Q: Which surface of the target does this binder cover?

A: It covers a mostly helical face of a bacterial helix-turn-helix transcriptional regulator, where a nonpolar patch is bordered by charged side chains. All structures and effects described here come from computation, not from experiment.

Q: The target sequence is: MTHTFTCGLDAVLFVMGGKWKPLIVYHLAHRTLRYGELRRSVGKVSDKVLAQQLKDLVADGIVARRDFGQIPPHVEYSLTPFGSSLSQALAQLCAWGTHHSAELEAIAERSASGNKGEQMGHNAGRTPGIVTTTPVRHCP

The starting design, a minibinder of 86 residues, is: SDDDPADEALMDDTEREALRRLRALDPAAGRRFARTVKRYRERIEAALRKAGGKPSPESERLEDMKWLIVAATLIYVRPEEEALAQ

Backbone model:
């Protein structure tokens, strides 16, 4: 099935779907690991699953696989420049949230302690019917 | 410290590790992370119940978002600097 992405975040979620792909990217941020080191770092994952996740990330150009051609075999994994840029973007979003944490907490506090009764607050976001449209094409 | 130990017991090992590292650097950020993970768990459970106890497009999107948040937190807080810096 062909995916059509209407927003950059949707595309990121598609590429990084599941538990293991984000965690592999985390462990490869700033360092190169051999397969066994990566498996131990990622944790309770089977060899079959990890190998498939790595194969997908390599095919997508996020992870680089380097084979040293040695006996016994030595293979290493690292982030490509593309994969590293993704890792940096994720960290920048976290940094933004941390920088504005007081404002964000105040927003969350108002939402959580807002009376849930029959309040007539933000009407625009409370339309009962679902308008099923693609997101607005702001990401040309 | 308003985190419930029972809520931490419900976390995946990776979620607890992220919480531990974040809490050590910034306790307020740790509390926010714990609330976020709890909210995603509750929403995922609700989506699963709506779909008869099985994965659905809604529950899978929530799982994907949660794991991206966990990984981004780990990248932000502790970018494996023990191997790079000291």
């Amino acid at each position: 099935m062909t995916h059509t992405f209407t927003c950059g975040l949707d595309a990121v979620l598609f590429v990084m779907g599941g538990k293991w792909k984000p965690l592999i990217v985390y462990h490869l941020a700033h360092r190169t690991l051999r397969y066994g080191e990566l498996r131990r770092s990622v944790g309770k994952v089977s060899d079959k699953v990890l190998a498939q996740q790595l194969k997908d990330l390599v095919a997508d150009g996020i992870v680089a696989r380097r084979d040293f051609g040695q006996i016994p075999p030595h293979v290493e994994y690292s982030l490509t420049p593309f994969g590293s840029s993704l890792s940096q973007a994720l960290a920048q979003l976290c940094a933004w949230g941390t920088h504005h944490s007081a404002e964000l907490e105040a927003i969350a506090e108002r939402s959580a302690s807002g009376n849930k009764g029959e309040q007539m607050g933000h009407n625009a976001g409370r339309t009962p019917g679902i308008v099923t449209t693609t997101p607005v094409r702001h990401c040309p | 410290s308003d985190d419930d130990p029972a809520d931490e017991a419900l976390m995946d090992d990776t979620e607890r590790e992220a919480l531990r590292r974040l809490r050590a650097l910034d306790p307020a950020a740790g509390r926010r992370f714990a609330r976020t993970v709890k909210r995603y768990r509750e929403r995922i459970e609700a989506a699963l119940r709506k779909a008869g106890g099985k994965p659905s497009p809604e529950s899978e999107r929530l799982e994907d978002m949660k794991w991206l948040i966990v990984a981004a937190t780990l990248i932000y807080v502790r970018p494996e600097e023990e191997a790079l810096a000291q």

How do they meet?

A: Mainly through the binder's fourth helix. Its M65, L68 and A72 cover target L13, M16 and L90, while its D64 and W67 lie along target G17 to K19. Binder L74 and I75 meet target Y26, and binder Y76 rests on target C94, A95 and T98. Salt bridges join binder D12 to target K19, and binder R32 and R35 to target E105.

Q: How would you categorise the predicted effect of D to E at position 13 with A to G at position 71?

A: Affinity-enhancing, by prediction, so this design becomes the current lead. Position 13, in the second helix, has no steady target contact with either residue. In the fourth helix, A71 rests on target P22, whereas G71 only grazes P22 and Y26. The pose shifts, bringing binder Y76 onto target A91 and binder A83 onto target H30. Losing the methyl group may let the helix settle differently, though neither mutation is tested alone.

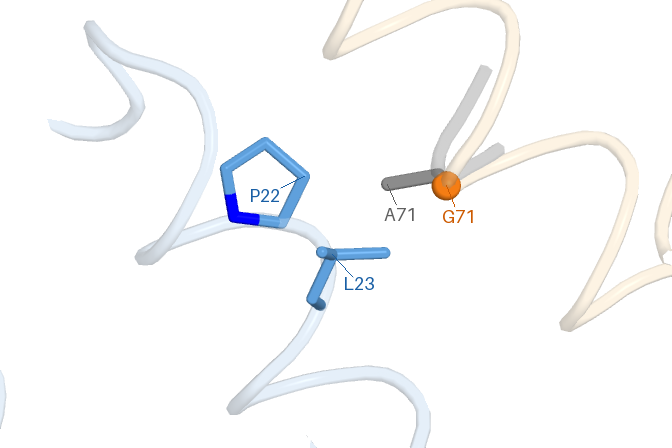
A to G at position 71 near target P22 and L23, with the old side chain gray, the new one orange and target residues blue. In every panel, a dashed line is a polar contact in that particular model; a bond that most other predictions lack is treated as absent in the text.

Q: Does a design with A to P at position 72 and R to F at position 78 outperform the current lead?

A: No, it is predicted to underperform badly. In the lead, A72 sits against target L90, and R78 lies on target Y26 and hydrogen-bonds to its backbone. The variant cannot be placed reliably. Proline may distort the fourth helix, and a phenylalanine side chain cannot make that bond, so either could be responsible.

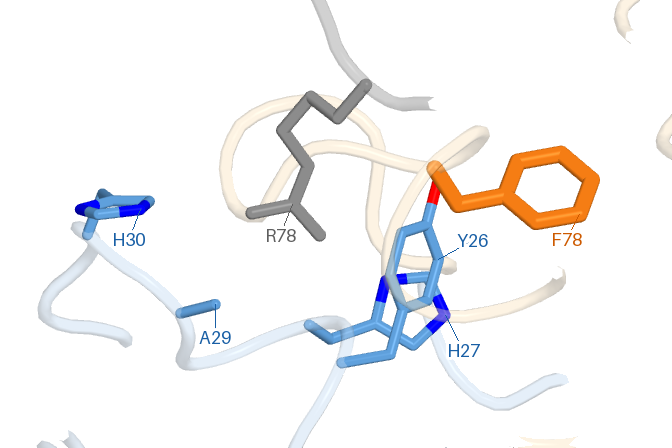
R to F at position 78, overlaid on the earlier pose, near target Y26, H27, A29 and H30.

Q: Does Y to F at position 40 with W to D at position 67 hurt binding?

A: Yes, it hurts predicted binding severely, and no dependable pose emerges. Y40, in the third helix, has no steady target contact, but W67 lies against target G18 and K19. Trading that broad ring for a small charged group is the likelier cause, although the pairing leaves this unproven.

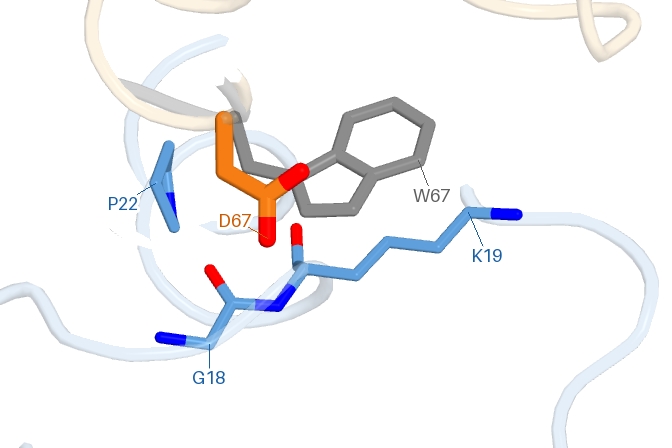
W to D at position 67, overlaid on the earlier pose, near target G18, K19 and P22.

Q: What is predicted for complex formation with M to L at position 65?

A: It is predicted to be essentially unaffected, and the lead keeps M65. Both side chains reach target L13 from the fourth helix, suggesting that either nonpolar shape serves. Binder R78 loses its hydrogen bond to the backbone of target Y26, at no evident net cost.

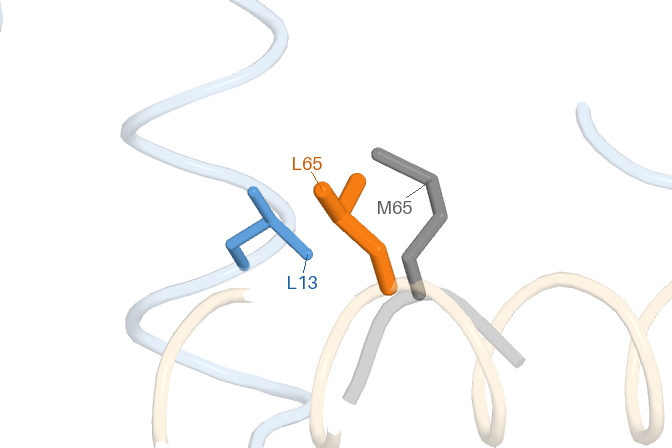
M to L at position 65 beside target L13.

Q: Does the binder bind better with L to F at position 68?

A: No, predicted binding is far worse. L68 nestles among target L13, M16 and L90, while the variant has no trustworthy placement. Both residues are nonpolar, so the problem is probably the size and flat shape of the ring.

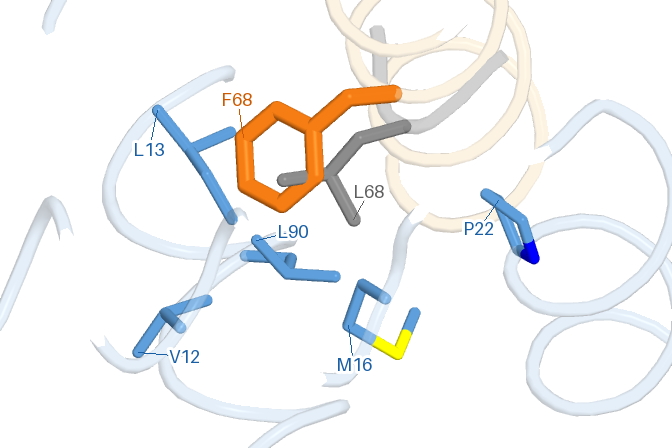
L to F at position 68 among target V12, L13, M16, P22 and L90.

Q: If we swap in A to K at position 72 and Y to I at position 76, does the binder hold on any differently?

A: Yes, it is predicted to lose much of its hold, and its pose becomes uncertain. Lysine puts a long, charged chain where alanine meets nonpolar target L90. Isoleucine removes the ring spanning target A91, C94, A95 and T98. Both mutations could plausibly do harm.

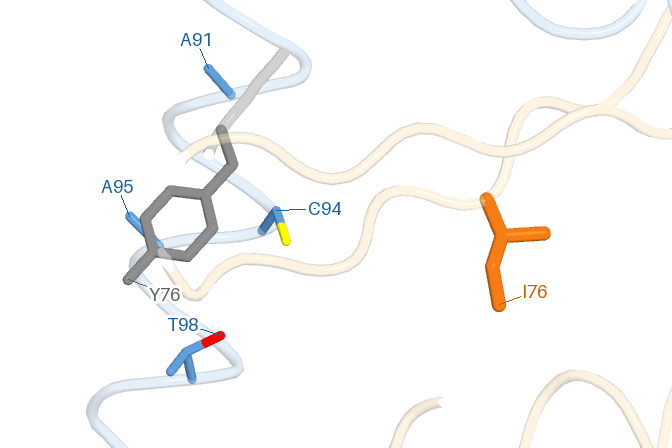
Y to I at position 76, overlaid on the earlier pose, near target A91, C94, A95 and T98.

Q: Which category fits A to Q at position 83?

A: Affinity-neutral in the predictions, so A83 stays. This alanine, late in the fourth helix, touches target H30, whereas glutamine finds no steady partner. That contact seems to matter little.

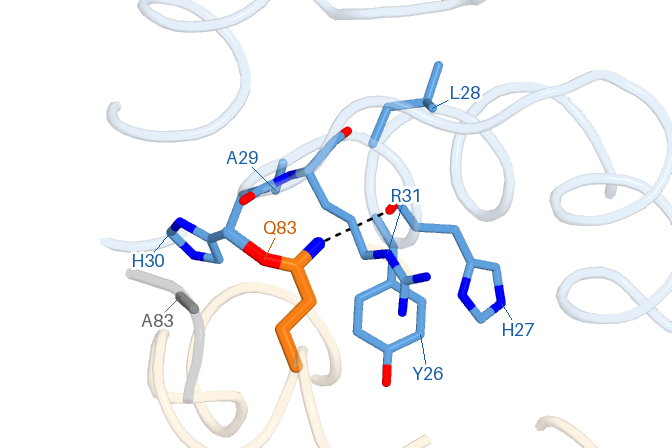
A to Q at position 83, with the old binder overlaid on the new pose, near target Y26 through R31.

Q: Does G to V at position 71 with I to M at position 75 outperform the current lead?

A: No, it is predicted to underperform. V71 presses on target P22, L23 and Y26, where glycine makes little contact. M75 keeps target Y26 but trades S87 for L90, and binder Y76 loses target A91. Valine may prop the helix away, or methionine may fit less well. Added contact does not guarantee a better design.

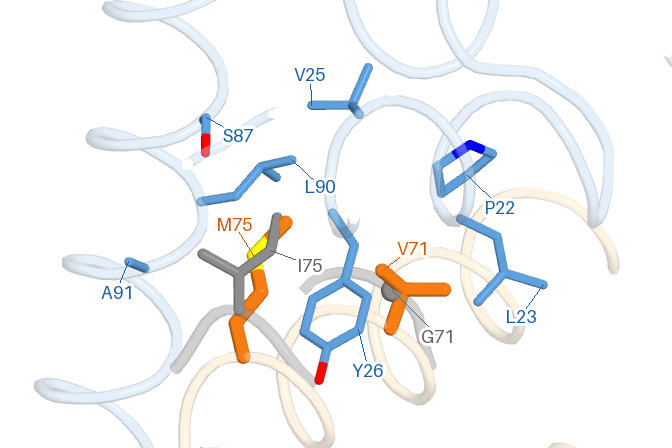
G to V at position 71 and I to M at position 75, near target P22, L23, Y26, S87 and L90.

Q: Does P to E at position 79 hurt binding?

A: No, it is predicted to help, and this becomes the current lead. P79 has no steady target contact, and E79 only brushes target A91. Binder Y76 and A83 actually lose target A91 and H30, respectively, so the contacts do not explain the gain. Removing a proline may relieve strain in the fourth helix.

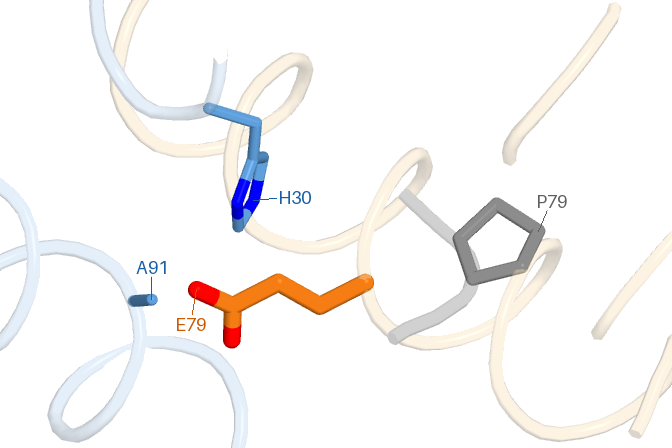
P to E at position 79 near target H30 and A91.

Q: What should I to W at position 75 do to complex formation?

A: Complex formation is predicted to be strongly disfavoured. I75 fits against target Y26 and S87, but with tryptophan no reliable arrangement appears. The double ring is probably too bulky for that space.

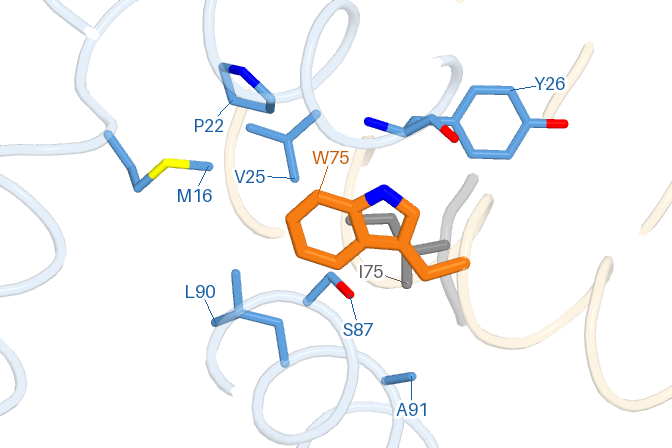
I to W at position 75 near target V25, Y26, S87 and L90.

Q: Is binding better with E to D at position 13 and I to F at position 75?

A: No, it is modelled as far worse. Either acid at position 13 forms a salt bridge with target K44. F75 keeps target Y26 and S87 and adds V25, L90 and A91, but binder R32 loses its salt bridge to target E105, and binder L68 loses target M16. The ring may disturb the wider fit, consistent with the tryptophan result, though its effect is not isolated.

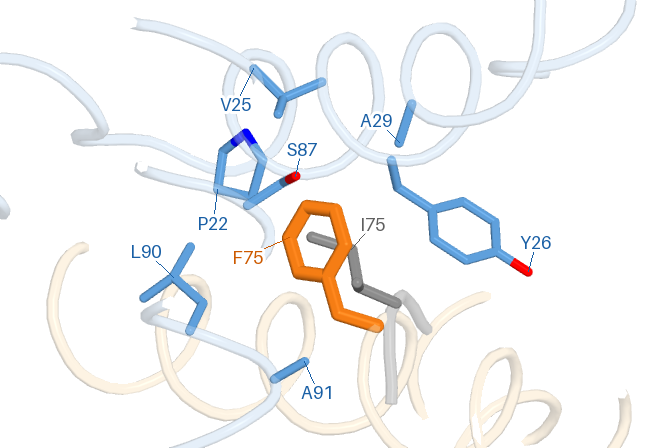
I to F at position 75 near target V25, Y26, S87, L90 and A91.

Q: With T to I at position 14 and G to K at position 71, does the binder hold on differently?

A: Yes, its predicted hold is much weaker, with no credible pose. In the lead, T14 in the second helix meets target L23, and G71 skims target P22 and Y26. A long, charged lysine may not fit there, but a contribution from isoleucine cannot be excluded.

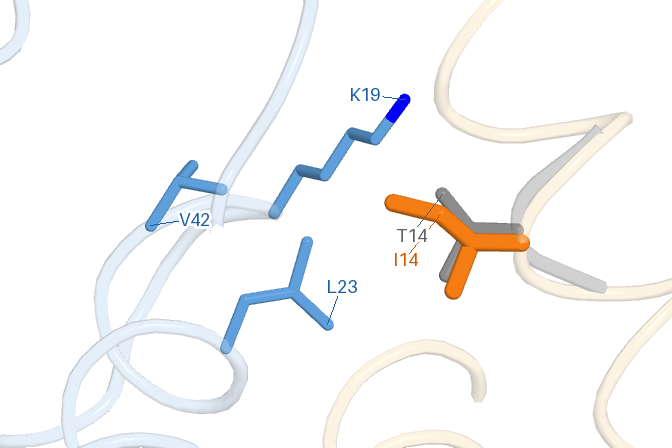
T to I at position 14, overlaid on the earlier pose, near target K19, L23 and V42.

Q: How would you categorise D to T at position 64 with R to M at position 78?

A: Strongly affinity-reducing, as computed. T64 preserves the contact with target G17 and the hydrogen bond to the G18 backbone. M78 lies against target Y26, A29 and H30 but lacks arginine's bond to the Y26 backbone. Binder W67 trades target G18 for L23, and binder L68 loses target L13. The missing bond may matter, though both mutations also remove a charge.

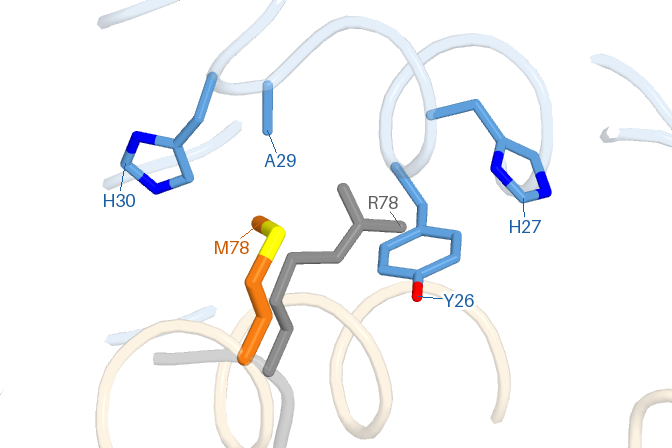
R to M at position 78 near target Y26, H27, A29 and H30.

Q: Does Y to I at position 76, on its own, outperform the current lead?

A: No, it is predicted to fall far short. Y76 covers target C94, A95 and T98 and hydrogen-bonds to T98. I76 touches target A91, C94 and A95 but loses T98 entirely. Tyrosine's reach and hydroxyl group appear to suit this partly polar site.

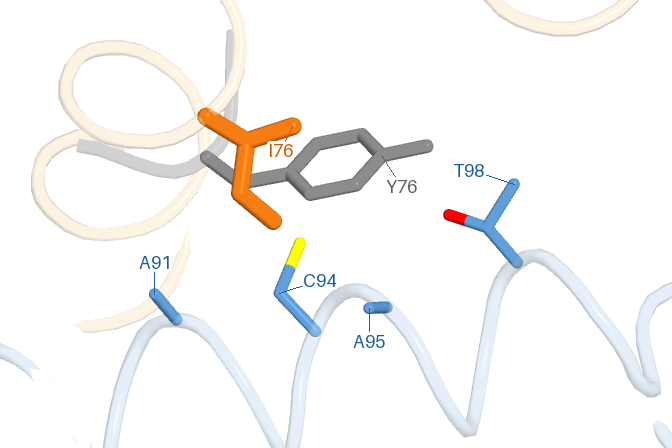
Y to I at position 76 near target A91, C94, A95 and T98.

Q: Does A to D at position 6 with T to V at position 14 hurt binding?

A: No, it helps predicted binding, and both mutations join the current lead. Position 6, in the first helix, has no steady target contact either way. V14 meets target L23 just as threonine does. A methyl in place of a hydroxyl may suit that leucine, but the contacts are unchanged and neither mutation can take sole credit.

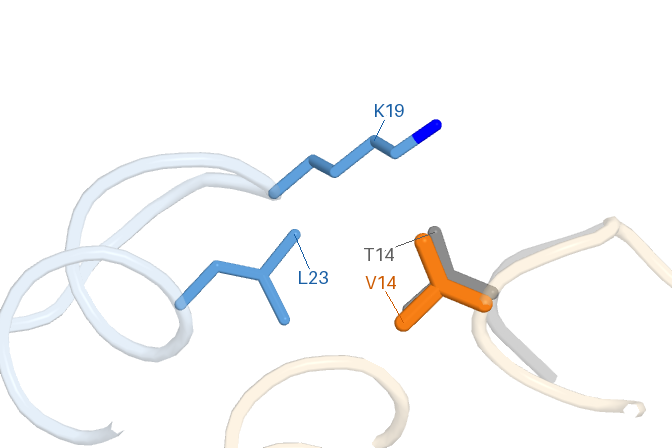
T to V at position 14 near target K19 and L23.

Q: What is the prediction for complex formation with T to H at position 73?

A: It is predicted to be favoured, making this the current lead. T73, in the fourth helix, scarcely reaches target C94, whereas histidine settles against it. Binder Y76 regains target A91 while giving up its packing against T98. The larger side chain probably fills space that threonine leaves open.

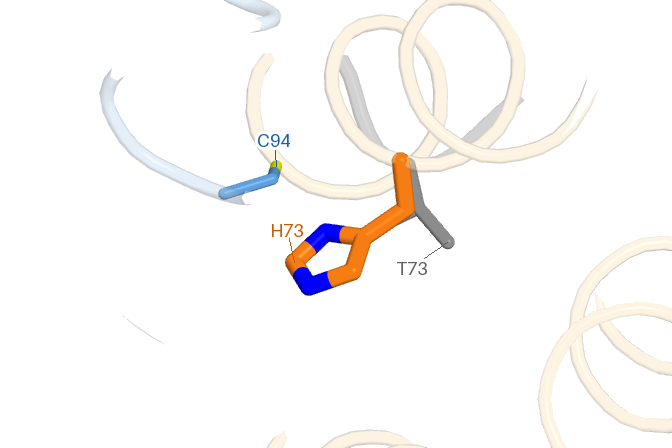
T to H at position 73 beside target C94.

Q: Does the binder bind better with R to N at position 21 and E to R at position 79?

A: No, predicted binding is about the same, so the lead stands. In the second helix, R21 hydrogen-bonds to target Y26, which N21 only grazes. E79 hydrogen-bonds to target H30, whereas R79 rests on target A91. Binder R78 and E82 pick up H30, perhaps offsetting these losses and those of hydrogen bonds from binder Y76 and R78.

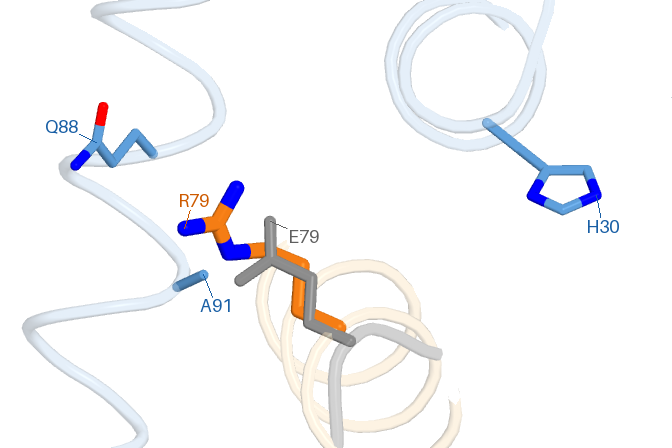
E to R at position 79 near target H30, Q88 and A91.

Q: If we swap in L to F at position 68 and E to F at position 79, does the hold change?

A: Yes, it is predicted to weaken greatly. F68 touches target V12, L13, M16 and L90, as leucine does. F79 replaces the hydrogen bond to target H30 with packing against H30, Q88 and A91, and binder Y76 loses its bond to target T98. The lost bonds may contribute, and F68 is suspect because it also fares poorly alone.

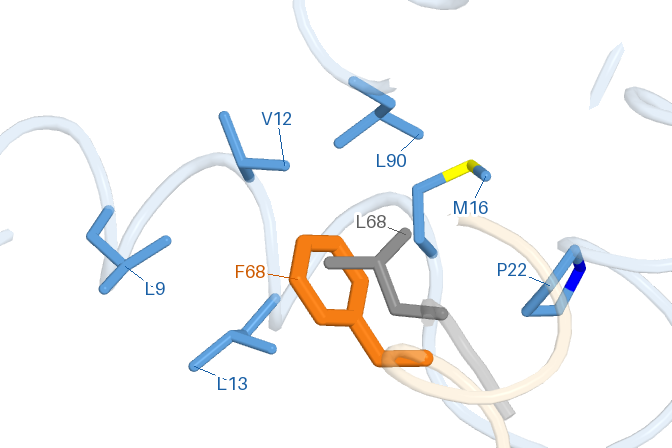
L to F at position 68 among target L9, V12, L13, M16 and L90.

Q: Which design is best overall?

A: The one carrying A to D at position 6, D to E at position 13, T to V at position 14, A to G at position 71, T to H at position 73 and P to E at position 79. It is predicted to bind far better than the start, with a confidently modelled interface.

Its sequence is: SDDDPDDEALMDEVEREALRRLRALDPAAGRRFARTVKRYRERIEAALRKAGGKPSPESERLEDMKWLIVGAHLIYVREEEEALAQ

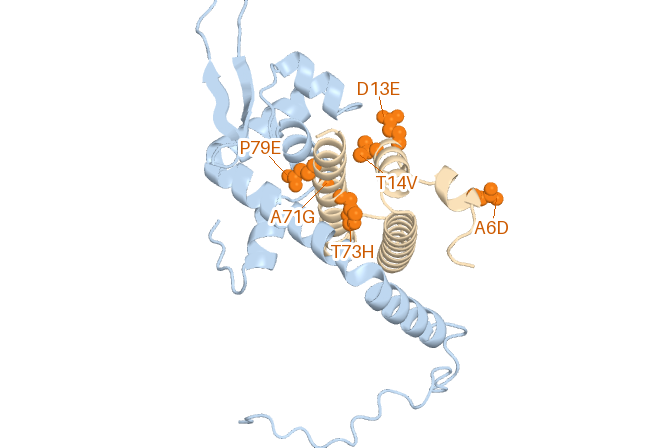
The final complex, with the target pale blue, the binder pale orange and side chains that differ from the start as orange spheres.

Q: What does this target want from a binder?

A: The predictions favour a closely fitting fourth helix with moderately sized nonpolar residues at its centre: leucine at 68 for target V12, L13, M16 and L90, and isoleucine at 75 for target Y26 and S87. Methionine or leucine serves at 65. Small residues at 71 and 72, tryptophan at 67 and valine at 14 also appear favoured, though that evidence comes from paired mutations.

Around this core, they favour side chains that combine reach with polarity: histidine at 73 against target C94, tyrosine at 76 reaching target T98, and probably arginine at 78 bonding to the backbone of target Y26. Glutamate is preferred to proline at 79, and the best design retains salt bridges to target K19 and E105. The predictions argue against aromatic rings at 68 or 75 and isoleucine at 76, and more tentatively against lysine at 71 or 72, proline at 72 and nonpolar replacements at 78.